# Nanobody mutations against a phage-related tail protein

Target, a phage-related tail protein from Pseudomonadota: MTPTFSPAIPLDQPIARGEQTITDLKVRKPGAGELRGLKLTDVLQLDVTALATLLPRISSPTLTTADVNAMDPADLLAVGQEVQVFFLPKAQREADFPTA

Starting nanobody, numbered sequentially along the chain: QVQLVESGGGLVQAGGSLRLSCAASGRTSGTYIMGWFRQAPGKEREIVGAILTRSGSTYYADSVRGRVTISRDYAQNTVYLQMNSLKPEDTAVYYCAASETTNVFLLTQPDAYDYWGQGTQVTVSS

Predicted structure:
């Protein structure tokens, strides 16, 4: 599986990871297995519980559920929008992955 | 509460390039999608492309893919539409629009956009 990542999403409220600080985040396209146990409608409607389950499976750097639950709401929304992008029909999302 | 002003339209020969600007002012923090639309005479308004305001992810309609690029300048609250390899069928009034929706599945729908600019005419001659 070749991962397709979102653009880097700058965080208004960086996430503290011990001595490290996460200032931006990427998410990759989830596979069907990573969606198992989730309702697609919850994910696409940006349900916080669904995102807290999904994002640890697809984020770079890898987040924990606790990290997601502590995220600034505006940052979580921005990341959730990138997840929605992966579910757009191909004709609508090709520009995010320019053909060379 | 958001004002959009397009500029940069004009007459250009086929094969040429043109850059449109959309200056946004007012309470812009609540707009999550910005789009460029166009309307040719006798046709319905159609999406050209859109940008997610936080991430910078872009979308382009098939009819313009490979020929246009949307970018933004956060400091100036300005979104640009760079158009290259222009064709006579690109002739239209081009509109900038902004949406308060976070639902990216609506980005192609003019009805999902809350604020609109006045439009700028682009004319491509052969």
């Amino acid at each position: 599986m070749t991962p397709t990542f979102s653009p880097a999403i700058p965080l208004d409220q960086p996430i503290a990871r011990g001595e490290q600080t996460i200032t931006d985040l990427k998410v990759r396209k989830p596979g069907a297995g990573e969606l198992r146990g989730l309702k697609l409608t919850d994910v696409l409607q940006l349900d916080v519980t669904a995102l807290a389950t999904l994002l640890p499976r697809i984020s770079s750097p890898t987040l924990t559920t606790a990290d997601v639950n502590a995220m600034d709401p505006a940052d979580l929304l921005a990341v959730g929008q990138e997840v929605q992008v992966f579910f757009l029909p191909k004709a609508q999302r090709e520009a995010d992955f320019p053909t060379a | 509460q958001v004002q959009l002003v397009e500029s940069g339209g004009g007459l250009v020969q086929a094969g040429g390039s043109l850059r449109l600007s959309c200056a946004a002012s007012g309470r812009t923090s609540g707009t999550y999608i910005m789009g460029w639309f166009r309307q040719a005479p006798g046709k319905e308004r159609e999406i050209v492309g859109a940008i997610l305001t936080r991430s910078g992810s872009t979308y382009y309609a098939d009819s313009v893919r490979g020929r246009v690029t949307i970018s933004r300048d956060y400091a100036q609250n300005t979104v640009y539409l760079q158009m290259n390899s222009l064709k006579p069928e690109d002739t239209a009034v081009y509109y900038c629009a902004a949406s308060e929706t976070t639902n990216v599945f609506l980005l192609t729908q003019p009805d999902a956009y809350d604020y609109w600019g006045q439009g700028t005419q682009v004319t491509v001659s052969s």

All structures and binding outcomes here are computed predictions, not measurements.

## Ser55Asp + Tyr59Thr

In the binder's CDR2, Ser55 hydrogen-bonds to target Glu82, while Tyr59 grazes target Gln92, Ala95 and Asp96. With both mutations, the modelled interaction gets much weaker, and the starting nanobody remains the running best. No reliable pose emerges. Repulsion between aspartate and Glu82 is a likely cause, though losing the tyrosine may contribute.

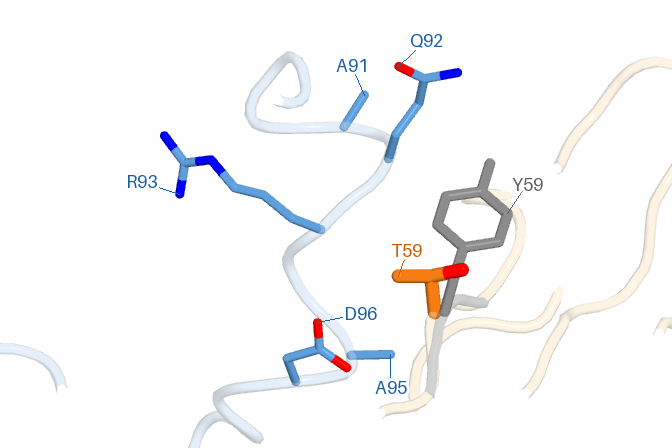
Tyr59Thr overlaid on the earlier pose, with the old side chain gray, the new one orange, and target residues including Gln92, Ala95 and Asp96 blue. Each close-up shows one of several predicted models, with close polar atoms joined by dashes; the text goes by what most predictions agree on, which may be fewer bonds.

## Ser55Asn + Tyr59Ile

The serine bonded to target Glu82 now becomes a neutral amide, and the binder's peripheral Tyr59 becomes isoleucine. The calculation disfavors this design and leaves its placement uncertain. Asparagine adds no charge, so position 55 may need a small residue, or position 59 its ring.

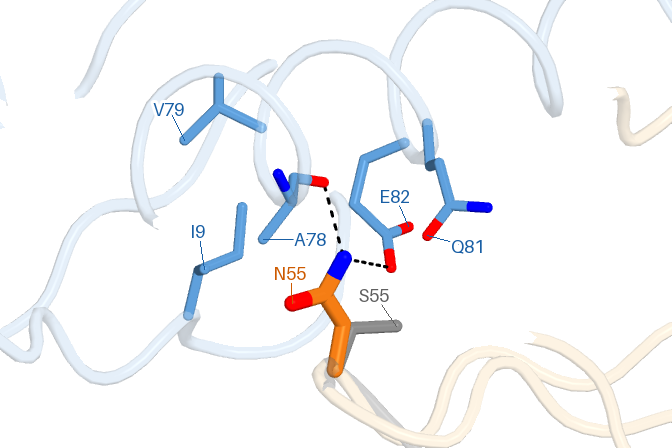
Ser55Asn beside target Ile9, Ala78 and Glu82.

## Arg54Asn + Tyr59Ser

Binder Arg54 forms salt bridges with target Asp12 and Asp75, hydrogen-bonds to the backbone of Pro10 and Ala74, and rests against Ala78. Replacing it along with the lightly engaged Tyr59 is predicted to impair binding. The new contacts are unresolved, but removing a positive charge from this acidic patch is plausibly costly.

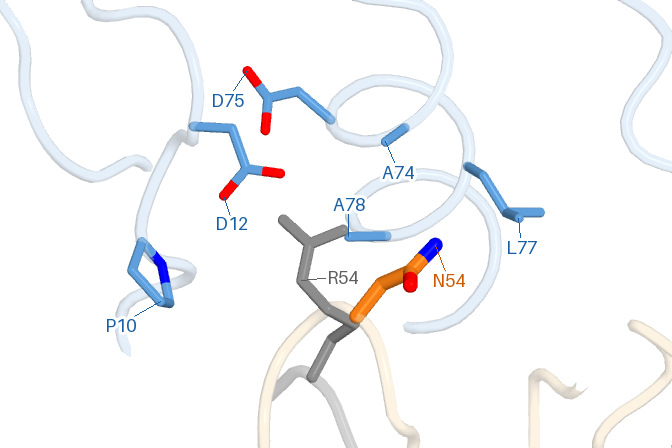
Arg54Asn among target Pro10, Asp12, Ala74 and Asp75.

## Leu52Met + Phe105Leu

Binder Leu52 skims target Gln81, Glu82 and Val85, while Phe105 in CDR3 sits against target Leu44, Gln84, Phe87 and Leu88. Predicted binding is essentially unchanged, and neither mutation is kept. Met52 packs against Val85, Leu105 retains all those partners except Gln84, and binder Ser57 meets target Pro7. Leucine seems sufficient to cover the hydrophobic patch.

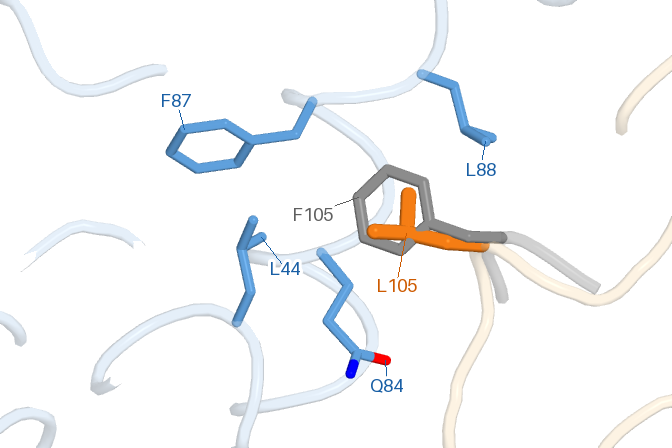
Phe105Leu with target Leu44, Gln84, Phe87 and Leu88.

## Tyr32Met + Thr102Ile

Tyr32 in CDR1 brushes target Leu77 and Gln81. Thr102 in CDR3 leans on Leu77 and hydrogen-bonds to Gln81 through its own backbone. The calculation rates the pair about level with the running best, which stays. The pose shifts and binder Ser57 reaches target Pro7, while Met32 only grazes Gln81. Ile102 preserves both threonine contacts, perhaps because neither needs the hydroxyl.

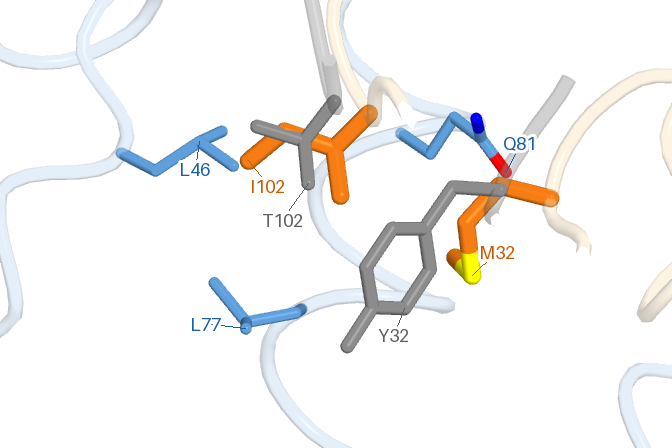
Tyr32Met + Thr102Ile near target Leu46, Leu77 and Gln81.

## Leu52Thr + Val104His

Binder Val104 nestles among target Gln81, Gln84, Val85 and Leu88, with a backbone hydrogen bond to Gln84. Binder Leu52 lightly touches the same helix. The design is strongly disfavored by the calculation and has no dependable pose. Histidine is probably too bulky and polar for the valine's niche, although Leu52Thr may share the blame.

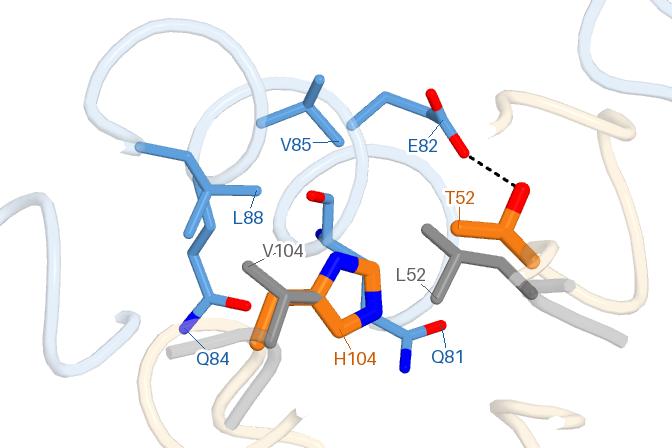
Leu52Thr + Val104His against target Gln81, Gln84, Val85 and Leu88.

## Arg54Met + Leu107Trp

Binder Arg54 pairs with target Asp12 and Asp75, whereas Leu107 in CDR3 has no consistent partner. The modelled interaction weakens. Without a settled pose the cause is uncertain, but methionine cannot form salt bridges, and tryptophan may crowd the loop.

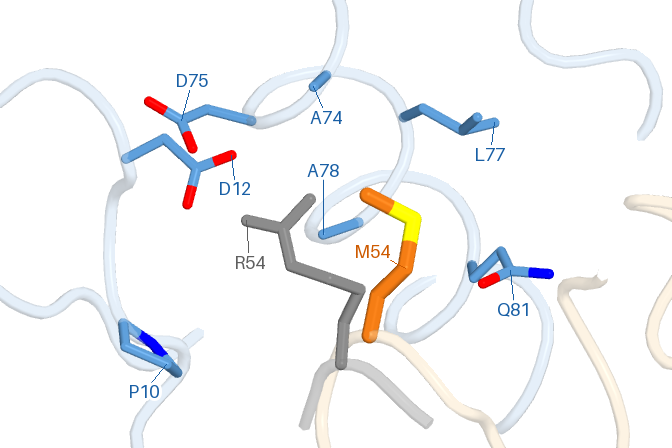
Arg54Met near target Asp12, Asp75 and Ala78.

## Val104Leu + Phe105Leu

These CDR3 neighbors together cover target Leu44 and the surface from Gln81 to Leu88. Making both leucine impairs predicted binding and leaves the contacts undefined. Since Phe105Leu is tolerated alongside Leu52Met, suspicion falls on Val104Leu, which moves the side chain's branch point away from the backbone.

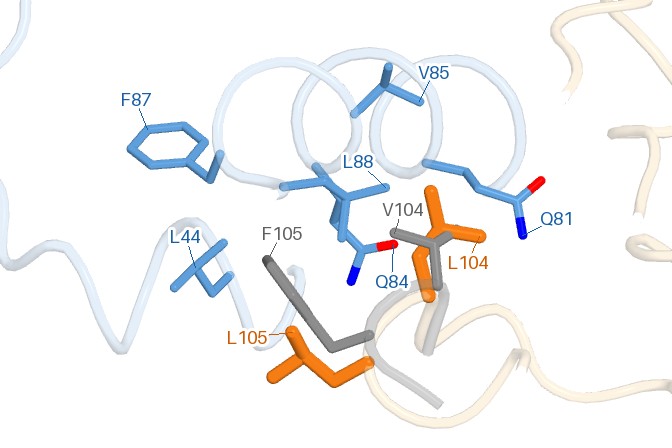
Val104Leu + Phe105Leu with target Leu44, Val85, Phe87 and Leu88.

## Val104Thr + Phe105Lys

The same binder pair, lying over target Leu44, Val85, Phe87 and Leu88, receives a hydroxyl and a positive charge. Predicted binding falls sharply. The model finds no convincing arrangement, probably because burying polar groups against this greasy surface strips them of water without supplying new partners.

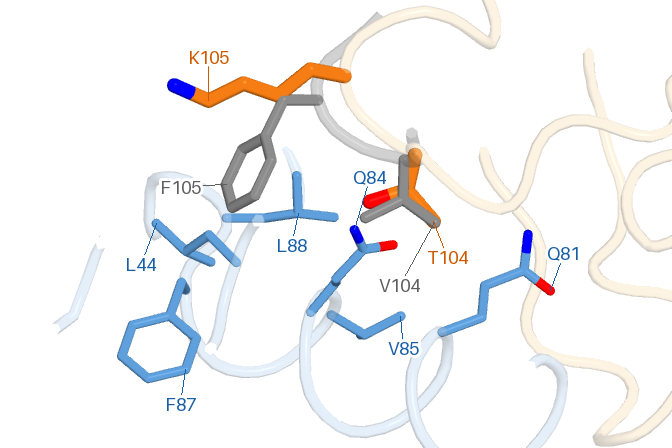
Val104Thr + Phe105Lys facing target Leu44, Val85, Phe87 and Leu88.

## Leu52Gly + Tyr59Ile

Both binder residues make only glancing contacts, Leu52 around target Val85 and Tyr59 around target Ala95. The modelled interaction becomes far weaker, with no trustworthy pose. Those faint contacts hardly explain the loss; glycine may loosen CDR2 or leave a cavity.

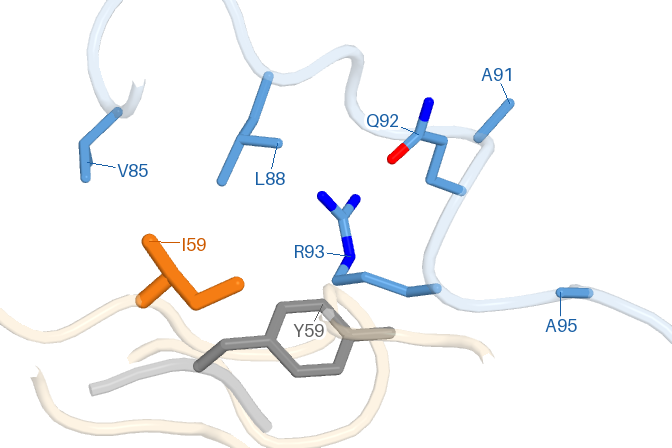
Tyr59Ile near target Leu88, Gln92 and Ala95.

## Tyr32Lys + Leu52Tyr

Binder Tyr32 and Leu52 both skim the target helix around Gln81. The calculation heavily disfavors their replacement and cannot place the nanobody reliably. Tyrosine may not fit at position 52, but its effect cannot be separated from that of the new charge at 32.

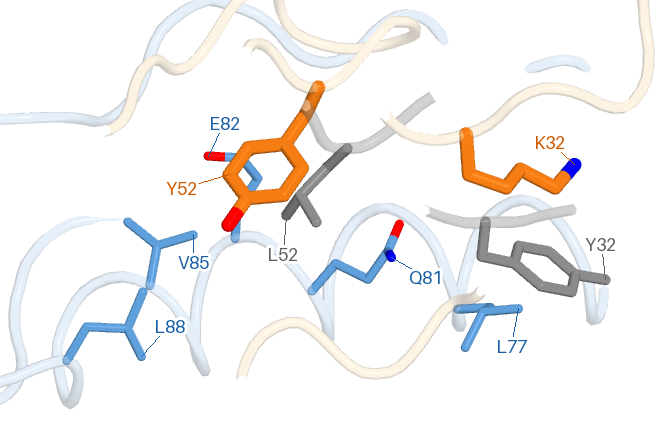
Tyr32Lys + Leu52Tyr alongside target Leu77, Gln81, Glu82 and Val85.

## Tyr59Ser + Phe105Pro

This design replaces two binder rings: Tyr59, loosely touching target Gln92, Ala95 and Asp96, and Phe105, on the patch around target Phe87. It is predicted to impair binding severely. The pose is unresolved, but proline likely covers less of the patch and may distort CDR3.

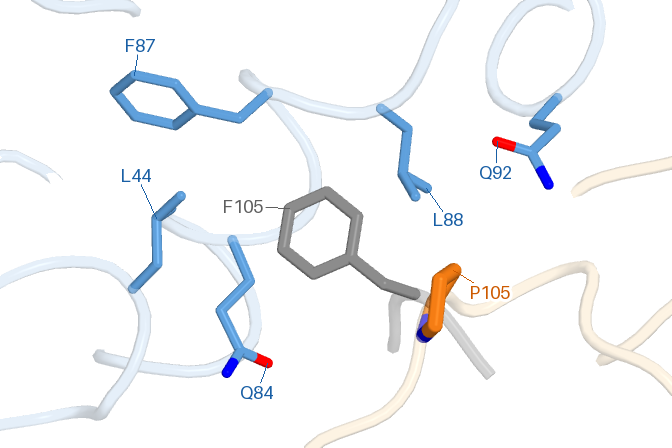
Phe105Pro overlaid on the earlier pose, with target Leu44, Phe87 and Leu88.

## Thr102Val + Val104Ile

Binder Thr102 rests on target Leu77, and Val104 on the helix around target Val85. Modelled binding holds about steady, so the starting nanobody is still the running best. Val102 adds a contact with target Leu46, and Ile104 keeps all the valine's interactions. Unlike leucine, isoleucine shares valine's branching at the beta carbon, which may explain its fit.

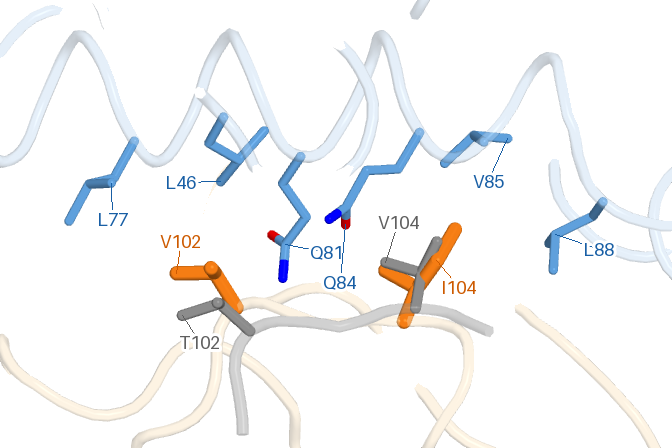
Thr102Val + Val104Ile with target Leu46, Leu77, Gln84 and Val85.

## Ser57Asn + Thr102Leu

Binder Ser57 hydrogen-bonds to target Glu82, while Thr102 contacts target Leu77 and Gln81. The modelled interaction gets stronger, making this design the running best. Both positions keep their partners, Asn57 adds target Pro7, and Leu102 adds target Leu46. Fuller packing may help, though similar contacts appear in earlier designs without a gain, and neither mutation is tested alone.

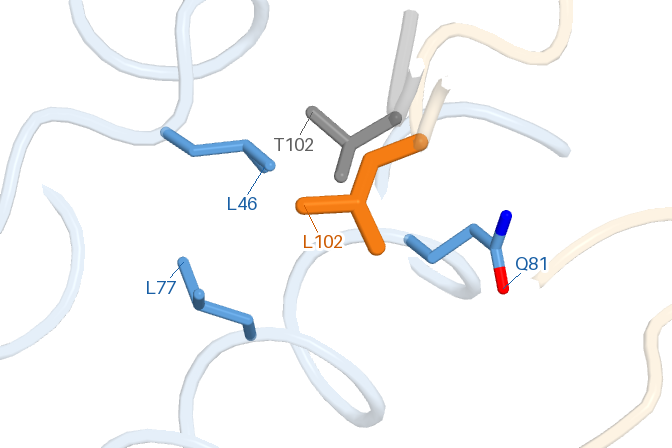
Thr102Leu beside target Leu46, Leu77 and Gln81.

## Tyr32Asn + Phe105Leu

In the new running best, Tyr32 just reaches target Gln81, and Phe105 lies against target Leu44, Gln84, Phe87 and Leu88. The calculation strongly favors the mutations, and both are carried forward.

Asn32 grazes target Leu77 and Gln81, while Leu105 keeps the hydrophobic partners. The pose shifts: binder Ile33 now packs against target Gln81, and Leu52 against target Glu82 and Val85. Binder Ser55 loses its packing with Glu82, as does Leu102 with target Leu46 and Leu77. The gain may come from this reseating along the helix, which cannot be assigned to either mutation alone.

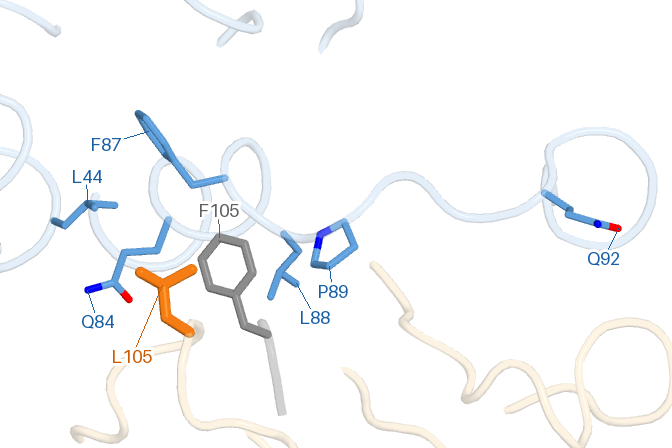
Phe105Leu amid target Leu44, Gln84, Phe87 and Leu88.

## Arg54Lys + Leu107Ile

Binder Arg54 still engages target Pro10, Asp12, Ala74, Asp75 and Ala78, and Leu107 now rests on target Leu88. This design is predicted to improve binding and becomes the running best. Lys54 keeps only the Asp12 salt bridge, Ile107 scarcely reaches Leu88, and binder Arg65 loses its packing against target Gln92. These contacts do not explain the gain, although retaining the charge may distinguish lysine from asparagine and methionine.

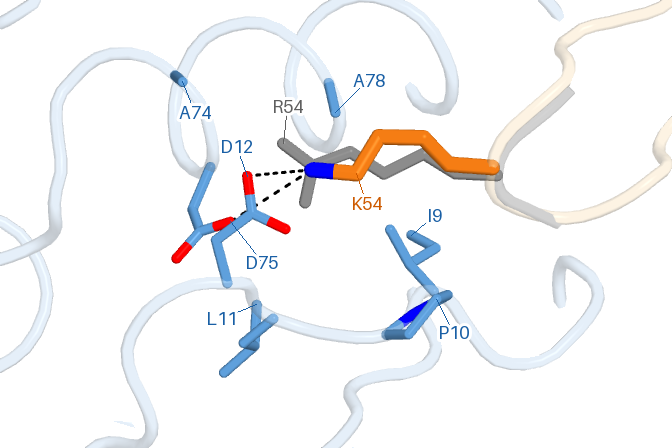
Arg54Lys among target Pro10, Asp12, Ala74 and Asp75.

## Tyr32Asn + Arg54Lys + Ser57Asn + Thr102Leu + Phe105Leu + Leu107Ile

The overall best design carries these mutations. Its interface is modelled with confidence, and its predicted binding is far stronger than that of the starting nanobody.

Final sequence: QVQLVESGGGLVQAGGSLRLSCAASGRTSGTNIMGWFRQAPGKEREIVGAILTKSGNTYYADSVRGRVTISRDYAQNTVYLQMNSLKPEDTAVYYCAASETLNVLLITQPDAYDYWGQGTQVTVSS

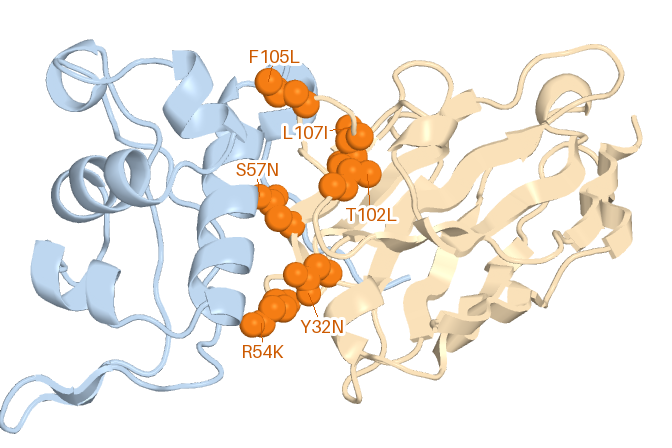
The final complex, with the target pale blue, the binder pale orange and the mutated side chains as orange spheres.

The predictions favor a binder that covers the target's Leu44, Val85, Phe87 and Leu88 with nonpolar CDR3 side chains: valine or isoleucine at 104, and leucine or phenylalanine at 105. Hydrogen bonds border this core, from the backbones of binder residues 100 and 102 to target Gln81, and from binder Asn103 and the Val104 backbone to target Gln84.

In CDR2, they favor a positive residue at 54 facing target Asp12, serine at 55 and asparagine or serine at 57 bonding to target Glu82, and leucine or methionine at 52 against target Val85. Binder Tyr59 finishes against target Leu88 and seems worth keeping, since every design replacing it is disfavored. Binder Asn32, Leu102 and Ile107 belong to favored pairs, but their individual contributions are unknown.

Although paired mutations blur the blame, the calculations argue against a neutral residue at 54, aspartate or asparagine at 55, much smaller or aromatic residues at 52, leucine or polar residues at 104, and lysine or proline at 105.